The target is the Activator of Hsp90 ATPase homologue 1/2-like C-terminal domain-containing protein from Microbacterium.

Target sequence: MLELTEGALVAATADDVWADFTDAARLAEWFWPPRLESAVTIEPQELGAWRVRSDVAGIGVNATIVAIEPPRALRLGWRWDGEPGVTDVEITFEDAADASTRVIVRQSGFATAGERTSHVEGWVDCLQRLVDRYAA

Starting minibinder sequence: RRVYPFYKIVRHRGKEYPARAELYVEDDDDGLLVVTFVYNDDDDGDGDNPENLRRMIVIYDVNKRGELNEIFRVAIR

Predicted complex (target, then binder):
């Protein structure tokens, strides 16, 4: 059983943070570092695409939305471009004090501990950028 | 934009690996370095199971002084 849980407290409403994950132009601004020049496609509906591609870096995520419950939950079948493995990602959004949002990412189905560790590092990194979007 | 491919040795978890590097340079001397290597993700095994091979991609911002700042990494199959 290889899985991760990572979270962040974001100084924005659940509706704003929801849009950061489900609006293609917004997601492109923060998910990966801007220097990767991400191209994002999102079809915000069950079985819709959730895709982030960087041609500069030669990498991409081609996920399928398994479940979507605005503005509370997004569940993805997560696949890296060119790889056969699919992992399960659940992202939840809870209201918190001072009109902020607690974002929790759970991901499971990793083949190895090293794969999980790499994804922990990735989520910590991108969630920090999300927090920084709303920093004073 | 120009791309300069080359090879280097990288160190990962106490081991050295040959890596392919590509340096992307813009006209204003901003740089992006993309380093790719393959490693075996079996820390306790004998290290020869091909199903444990992973491709590590590490990306650095390169400043005007040539200093590298790691900005992204991912391990994929």
């Amino acid at each position: 059983m290889l899985e991760l849980t990572e979270g962040a407290l974001v100084a924005a409403t659940a509706d704003d943070v929801w849009a950061d994950f489900t609006d293609a132009a917004r997601l492109a601004e923060w998910f990966w570092p801007p220097r990767l020049e991400s191209a994002v496609t999102i079809e915000p509906q069950e079985l819709g695409a959730w895709r982030v591609r960087s041609d500069v870096a030669g990498i991409g995520v081609n996920a399928t939305i398994v479940a979507i419950e605005p503005p509370r939950a997004l569940r993805l079948g997560w696949r890296w471009d060119g790889e056969p493995g699919v992992t399960d990602v659940e992202i939840t959004f809870e209201d918190a004090a001072d009109a902020s949002t607690r974002v929790i990412v759970r991901q499971s189905g990793f083949a190895t501990a090293g794969e999980r560790t790499s994804h922990v590092e990735g989520w910590v990194d991108c969630l920090q950028r999300l927090v920084d979007r709303y920093a004073a | 934009r120009r791309v300069y491919p080359f090879y280097k040795i990288v160190r990962h978890r106490g081991k050295e690996y040959p890596a392919r590097a590509e340096l992307y340079v813009e006209d204003d001397d901003d740089g992006l370095l993309v380093v790719t290597f393959v490693y075996n993700d079996d820390d306790d095994g004998d290290g020869d199971n091909p199903e444990n091979l992973r491709r590590m991609i590490v990306i650095y911002d390169v400043n005007k002084r040539g200093e590298l700042n790691e900005i992204f990494r991912v391990a994929i199959r």

All structures and binding outcomes described here are computed predictions, not measurements.

In the first round, Glu22Arg is predicted to make the binder far superior to the starting design. The glutamate, on the binder's second strand, has no steady target contact, whereas the longer arginine hydrogen-bonds to the backbone of target Val56. Binder Tyr24 also gains a hydrogen bond and packing there, which may secure this target loop, although binder Ile71 leaves target Pro33. The variant becomes the running best.

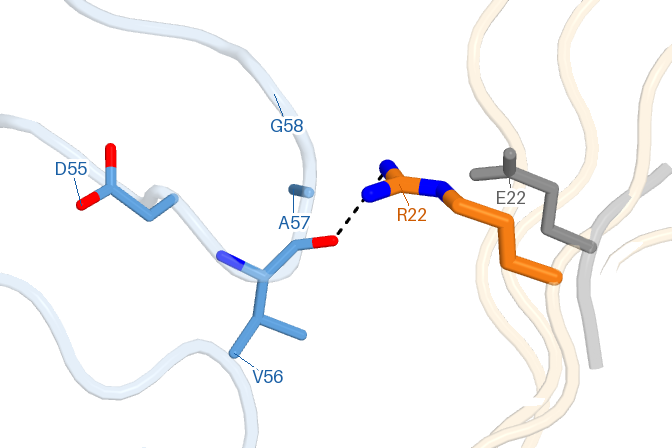
Glu22Arg beside target Val56 and Ala57, with the old side chain gray, the new one orange and target residues blue. In every panel, a dashed line is a polar contact in that particular model; the text goes by what most predictions agree on, which may be fewer bonds.

The Ile57Val variant is expected to bind more tightly than the running best, and is carried forward. Both side chains at this fourth-strand position rest against target Ile59, while binder Phe72 loses its contact with that residue. The smaller valine may fit more easily, but the contacts do not explain the gain.

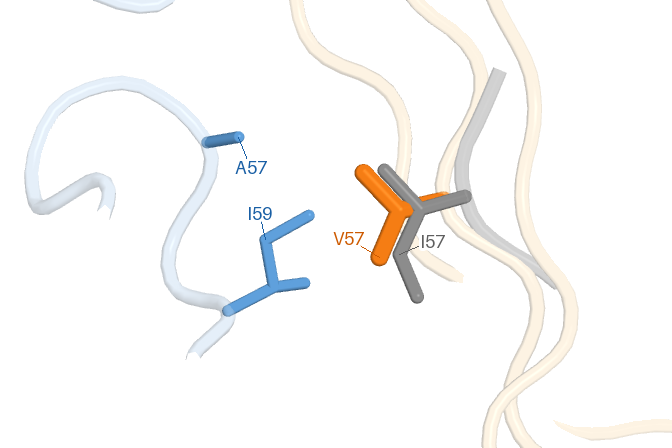
Ile57Val beside target Ala57 and Ile59.

The Ile76Leu change leaves predicted affinity about the same. On the fifth strand, isoleucine touches target Trp80, and leucine additionally reaches target Ile59 and Glu83. Either aliphatic side chain seems adequate beside the indole ring, and isoleucine stays.

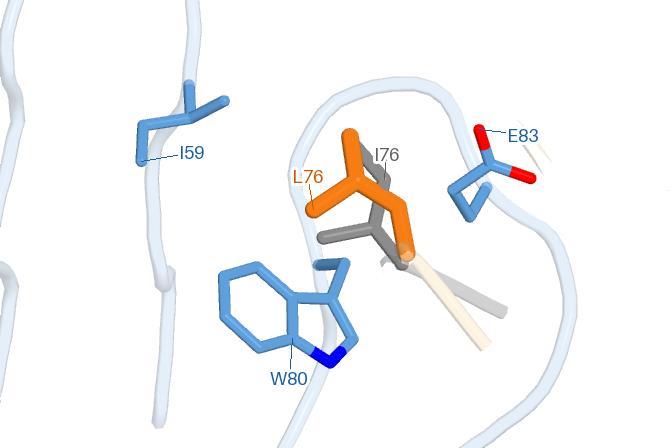
Ile76Leu with target Ile59, Trp80 and Glu83.

Following Val34Ile+Ile76Arg, the binder is predicted to bind far less tightly, and neither change is kept. Arg76 stays against target Trp80 and adds salt bridges to target Glu83 and Glu115. On the third strand, however, residue 34 loses target Ala57, and binder Arg22 and Tyr24 lose their hydrogen bonds to target Val56. A loosened hold on that loop may outweigh the new charge pairs, though this round cannot apportion blame.

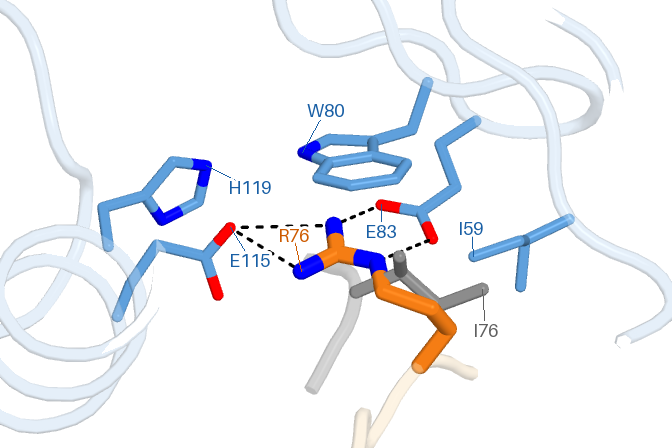
Ile76Arg among target Trp80, Glu83 and Glu115.

In terms of modelled binding, Asp61Glu puts the binder on par with the running best. Either acid at this fourth-strand position forms a salt bridge with target Arg35, suggesting that the extra length matters little. A new backbone hydrogen bond between binder Asp30 and the same arginine brings no evident benefit, and the running best stands.

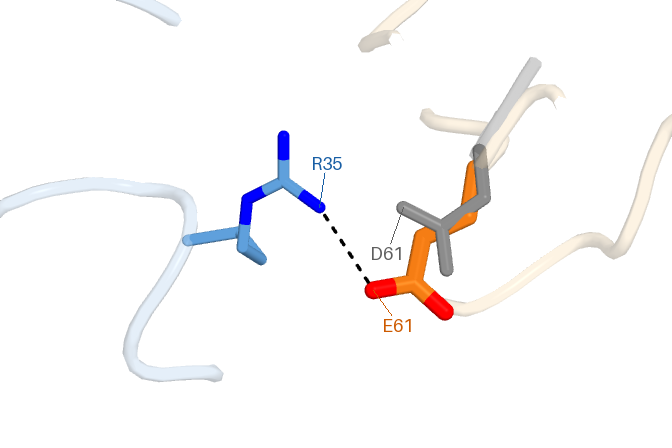
Asp61Glu next to target Arg35.

Taken alone, Phe72His is expected to weaken binding greatly, and it is dropped. Phenylalanine on the fifth strand lies against target Trp32, Pro33 and Leu36; with histidine, the binder has no reliable placement. The smaller, more polar ring probably suits this hydrophobic patch poorly.

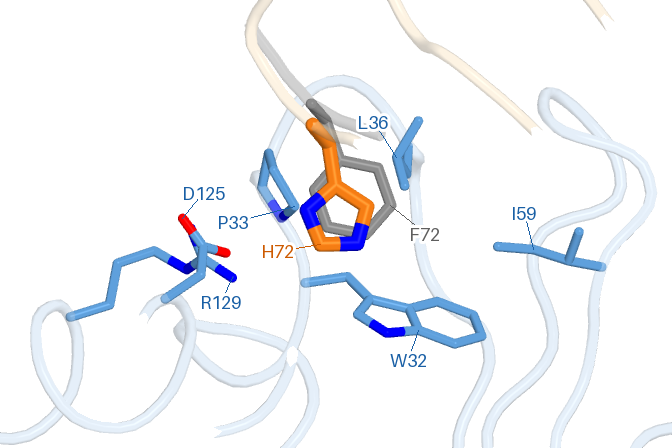
Phe72His with target Trp32, Pro33, Leu36 and Ile59.

The Gly14Asp+Thr36Arg pair compromises predicted affinity and is set aside. Binder loop position 14 makes no lasting target contact in either form, while third-strand position 36 goes from no steady contact to grazing target Ala57 and Gly58. These contacts do not account for the loss, and neither change can be singled out.

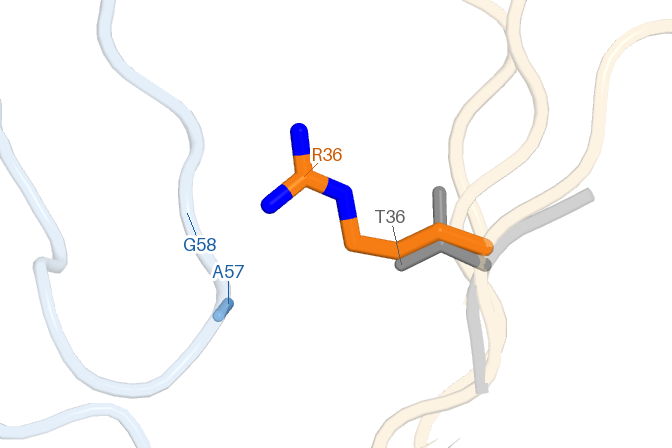
Thr36Arg near target Ala57 and Gly58.

Following Arg1Val, the binder is expected to bind less tightly, so arginine stays. From the binder's N-terminal loop it forms a salt bridge with target Glu37, whereas valine makes no steady contact. Losing that charge pair is a plausible cause. Binder Val34 also parts from target Val56, and the easing of the like-charge approach between binder Glu26 and target Glu37 apparently does not compensate.

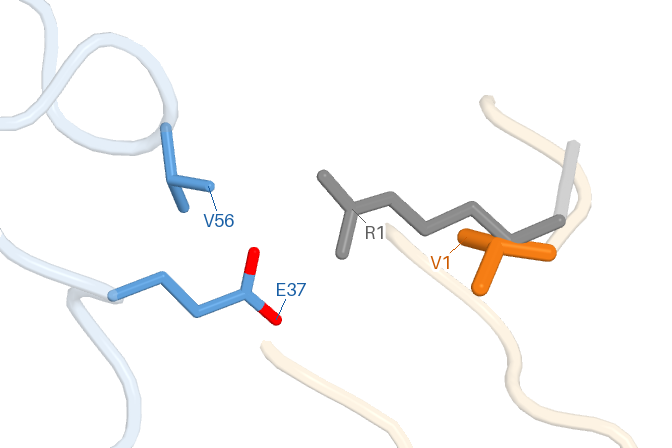
Arg1Val with target Glu37 and Val56.

In terms of predicted binding, Ile76Arg alone makes the binder inferior to the running best, and is not retained. Arginine again keeps the contact with target Trp80 and adds bridges to target Glu83 and Glu115, but the binder shifts, and its Tyr24 and Val34 lose target Val56. Salt bridges can thus come at the cost of packing elsewhere. The loss is milder than in the fourth round, implying that Val34Ile adds harm there.

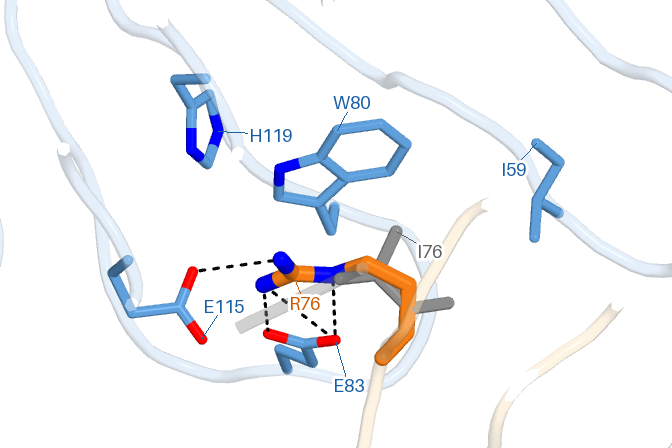
Ile76Arg beside target Ile59, Trp80, Glu83 and Glu115.

The Phe72Arg+Arg77His variant is computed to bind far less tightly and is discarded. In the running best, Phe72 covers the hydrophobic patch and the terminal Arg77 packs against target Glu83 and pairs with its charge; the variant cannot be placed with confidence. A charge on that patch is likely costly, although the two effects are not separated.

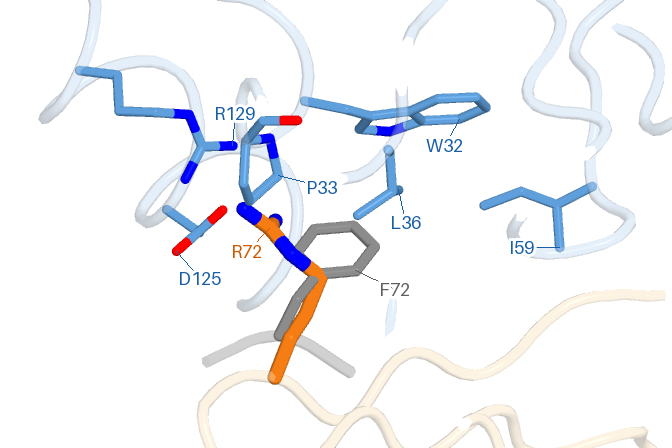
Phe72Arg, laid onto the earlier design's pose, near target Trp32, Pro33 and Leu36.

The Arg22Gln change lowers predicted affinity, and arginine is retained. In the running best it hydrogen-bonds to the backbone of target Val56 and Ala57, while glutamine finds no steady partner. Glutamine can donate hydrogen bonds too, but like the original glutamate it probably lacks the reach.

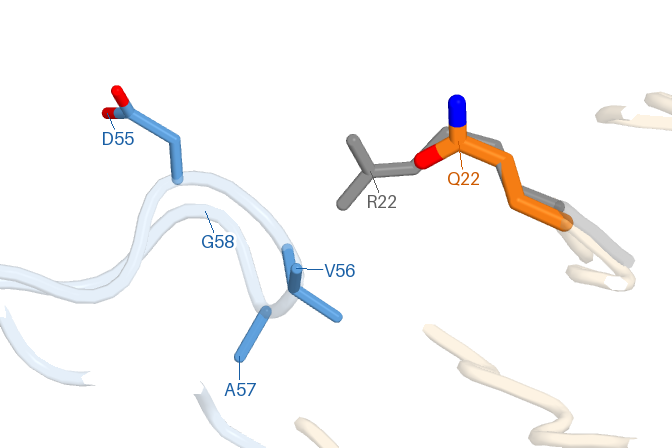
Arg22Gln alongside target Asp55, Val56, Ala57 and Gly58.

Following Ile71Phe+Phe72Val, predicted binding is far weaker, and the running best is unchanged. These fifth-strand neighbours ordinarily meet the target at Arg35 and the hydrophobic patch, respectively, but the variant has no dependable binding pose. An aromatic ring at 71 apparently cannot stand in for one at 72, though either change could contribute.

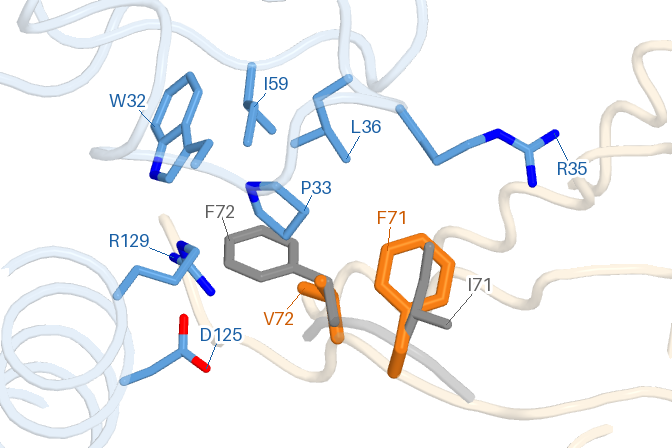
Ile71Phe+Phe72Val, laid onto the earlier design's pose, with target Trp32, Pro33, Arg35 and Leu36.

In terms of modelled binding, Arg54Met+Asp61Glu makes the binder superior to the running best, and both changes are carried forward. On the fourth strand, methionine keeps the arginine's packing against target Glu115 but gives up hydrogen bonds to target Gly114 and Ser118. The serine now forms a backbone hydrogen bond with binder Ala75, and Glu61 preserves the bridge to target Arg35. Since Asp61Glu alone is neutral, Met54 probably supplies the gain, by itself or together with Glu61.

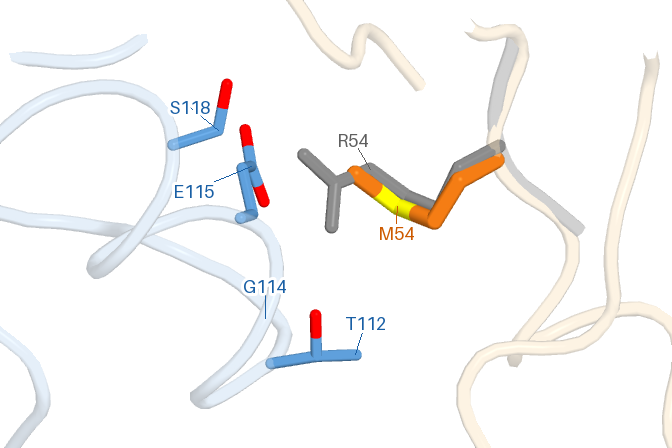
Arg54Met beside target Gly114, Glu115 and Ser118.

Taken alone, the Val57Met variant is expected to bind far less tightly, so valine stays. Methionine keeps the contact with target Ile59 and extends to target Ala57, but binder Val34 loses both Val56 and Ala57 of the target. The longer side chain may crowd its neighbour away from that loop.

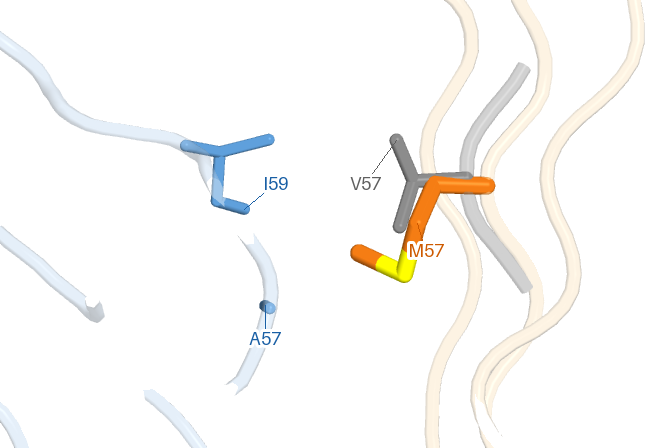
Val57Met with target Ala57 and Ile59.

The Ala75Tyr change compromises predicted affinity and is left behind. On the fifth strand, alanine's backbone hydrogen bond with target Ser118 gives way to tyrosine packing against the same residue. The bulky ring plausibly prevents the close approach that the bond requires.

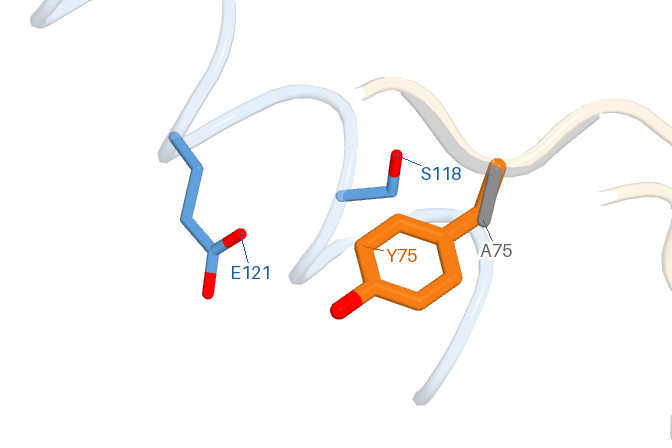
Ala75Tyr near target Ser118 and Glu121.

Following Arg55Val+Ile59Lys, the binder is predicted to bind much less tightly, and the pair is rejected. On the fourth strand, Arg55 ordinarily bridges to target Glu83, and binder Ile59 lies against target Leu36 and Ala57. The variant's placement is uncertain, and the lost salt bridge, a charge among nonpolar groups, or both could be responsible.

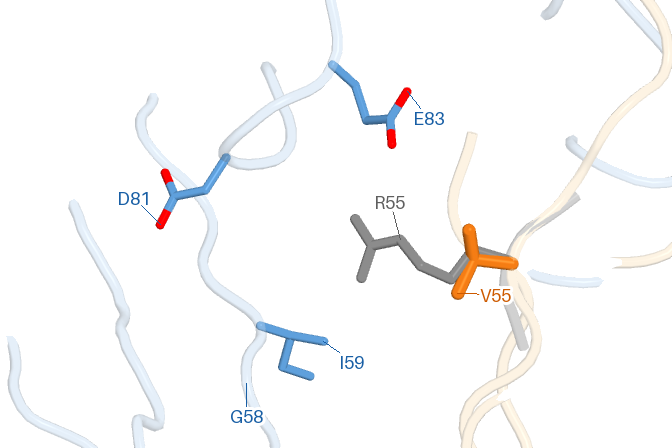
Arg55Val, laid onto the earlier design's pose, near target Asp81 and Glu83.

For predicted binding, Phe72Val alone makes the binder far inferior, and phenylalanine stays. Its ring contacts target Trp32, Pro33, Leu36 and Ile59, whereas valine yields no trustworthy pose. Valine is hydrophobic too, so the patch seems to need size and shape as well as nonpolar character.

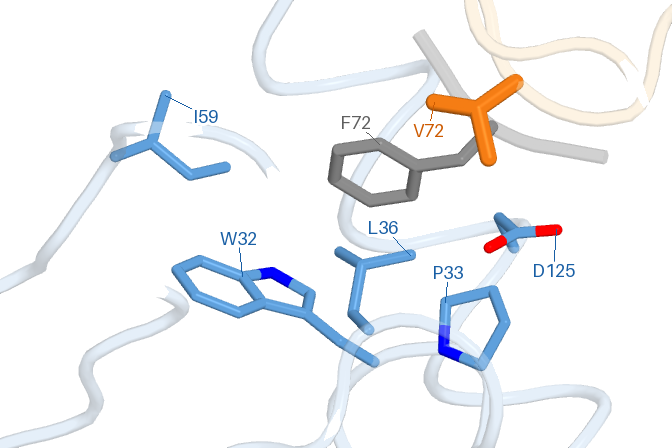
Phe72Val, laid onto the earlier design's pose, with target Trp32, Pro33, Leu36 and Ile59.

The Asp29Ile+Ile59Val variant is expected to bind more tightly than the running best, and both changes are kept. Binder loop position 29, previously without steady contact, now just brushes target Arg35. Binder Val59 keeps target Leu36 but releases target Ala57, and binder Val74 regains target Ile59. The strands may settle more comfortably, but neither change is tested alone.

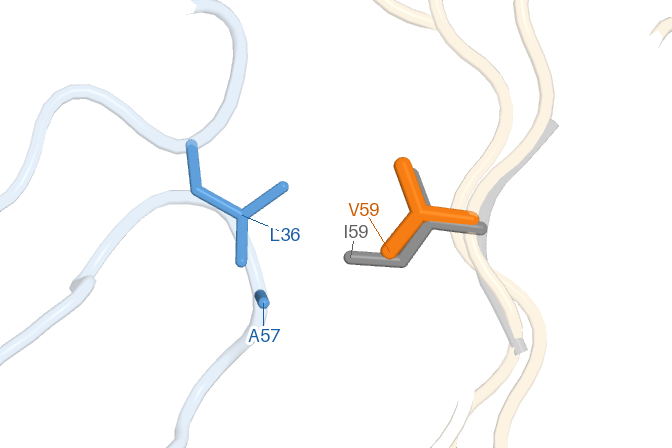
Binder Ile59Val beside target Leu36 and Ala57.

The best design overall carries Glu22Arg+Asp29Ile+Arg54Met+Ile57Val+Ile59Val+Asp61Glu. It has a confidently modelled interface and is predicted to bind far better than the start.

Final sequence: RRVYPFYKIVRHRGKEYPARARLYVEDDIDGLLVVTFVYNDDDDGDGDNPENLMRMVVVYEVNKRGELNEIFRVAIR

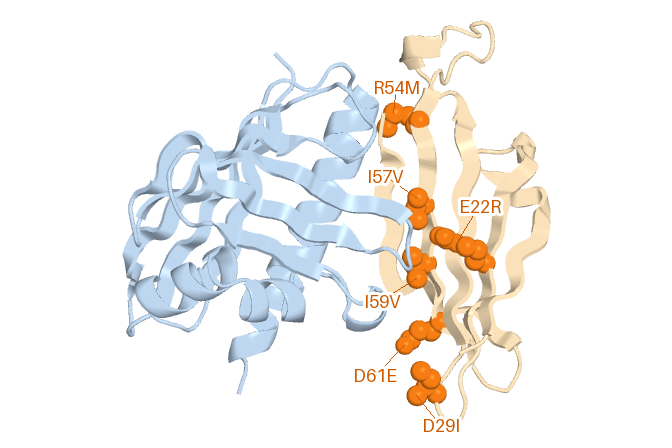
The whole final complex, with the target pale blue, the binder pale orange and side chains that differ from the start as orange spheres.

The predictions favor a binder that presents Phe72 to the target's Trp32, Pro33, Leu36 and Ile59, with an aliphatic residue at 76 against target Trp80. They favor compact side chains nearby: valine at 57, probably also at 34 and 59, and alanine at 75 beside target Ser118. Methionine appears preferable to arginine at binder position 54. Among polar contacts, they favor Arg22 reaching the backbone of target Val56 and Arg1 pairing with target Glu37. The best design also keeps Arg55 opposite target Glu83 and an acid at 61 opposite target Arg35. They disfavor smaller or polar replacements at 72, added bulk at 57 or 75, and arginine at 76, whose new salt bridges come with a weaker modelled hold on the target's Val56 loop.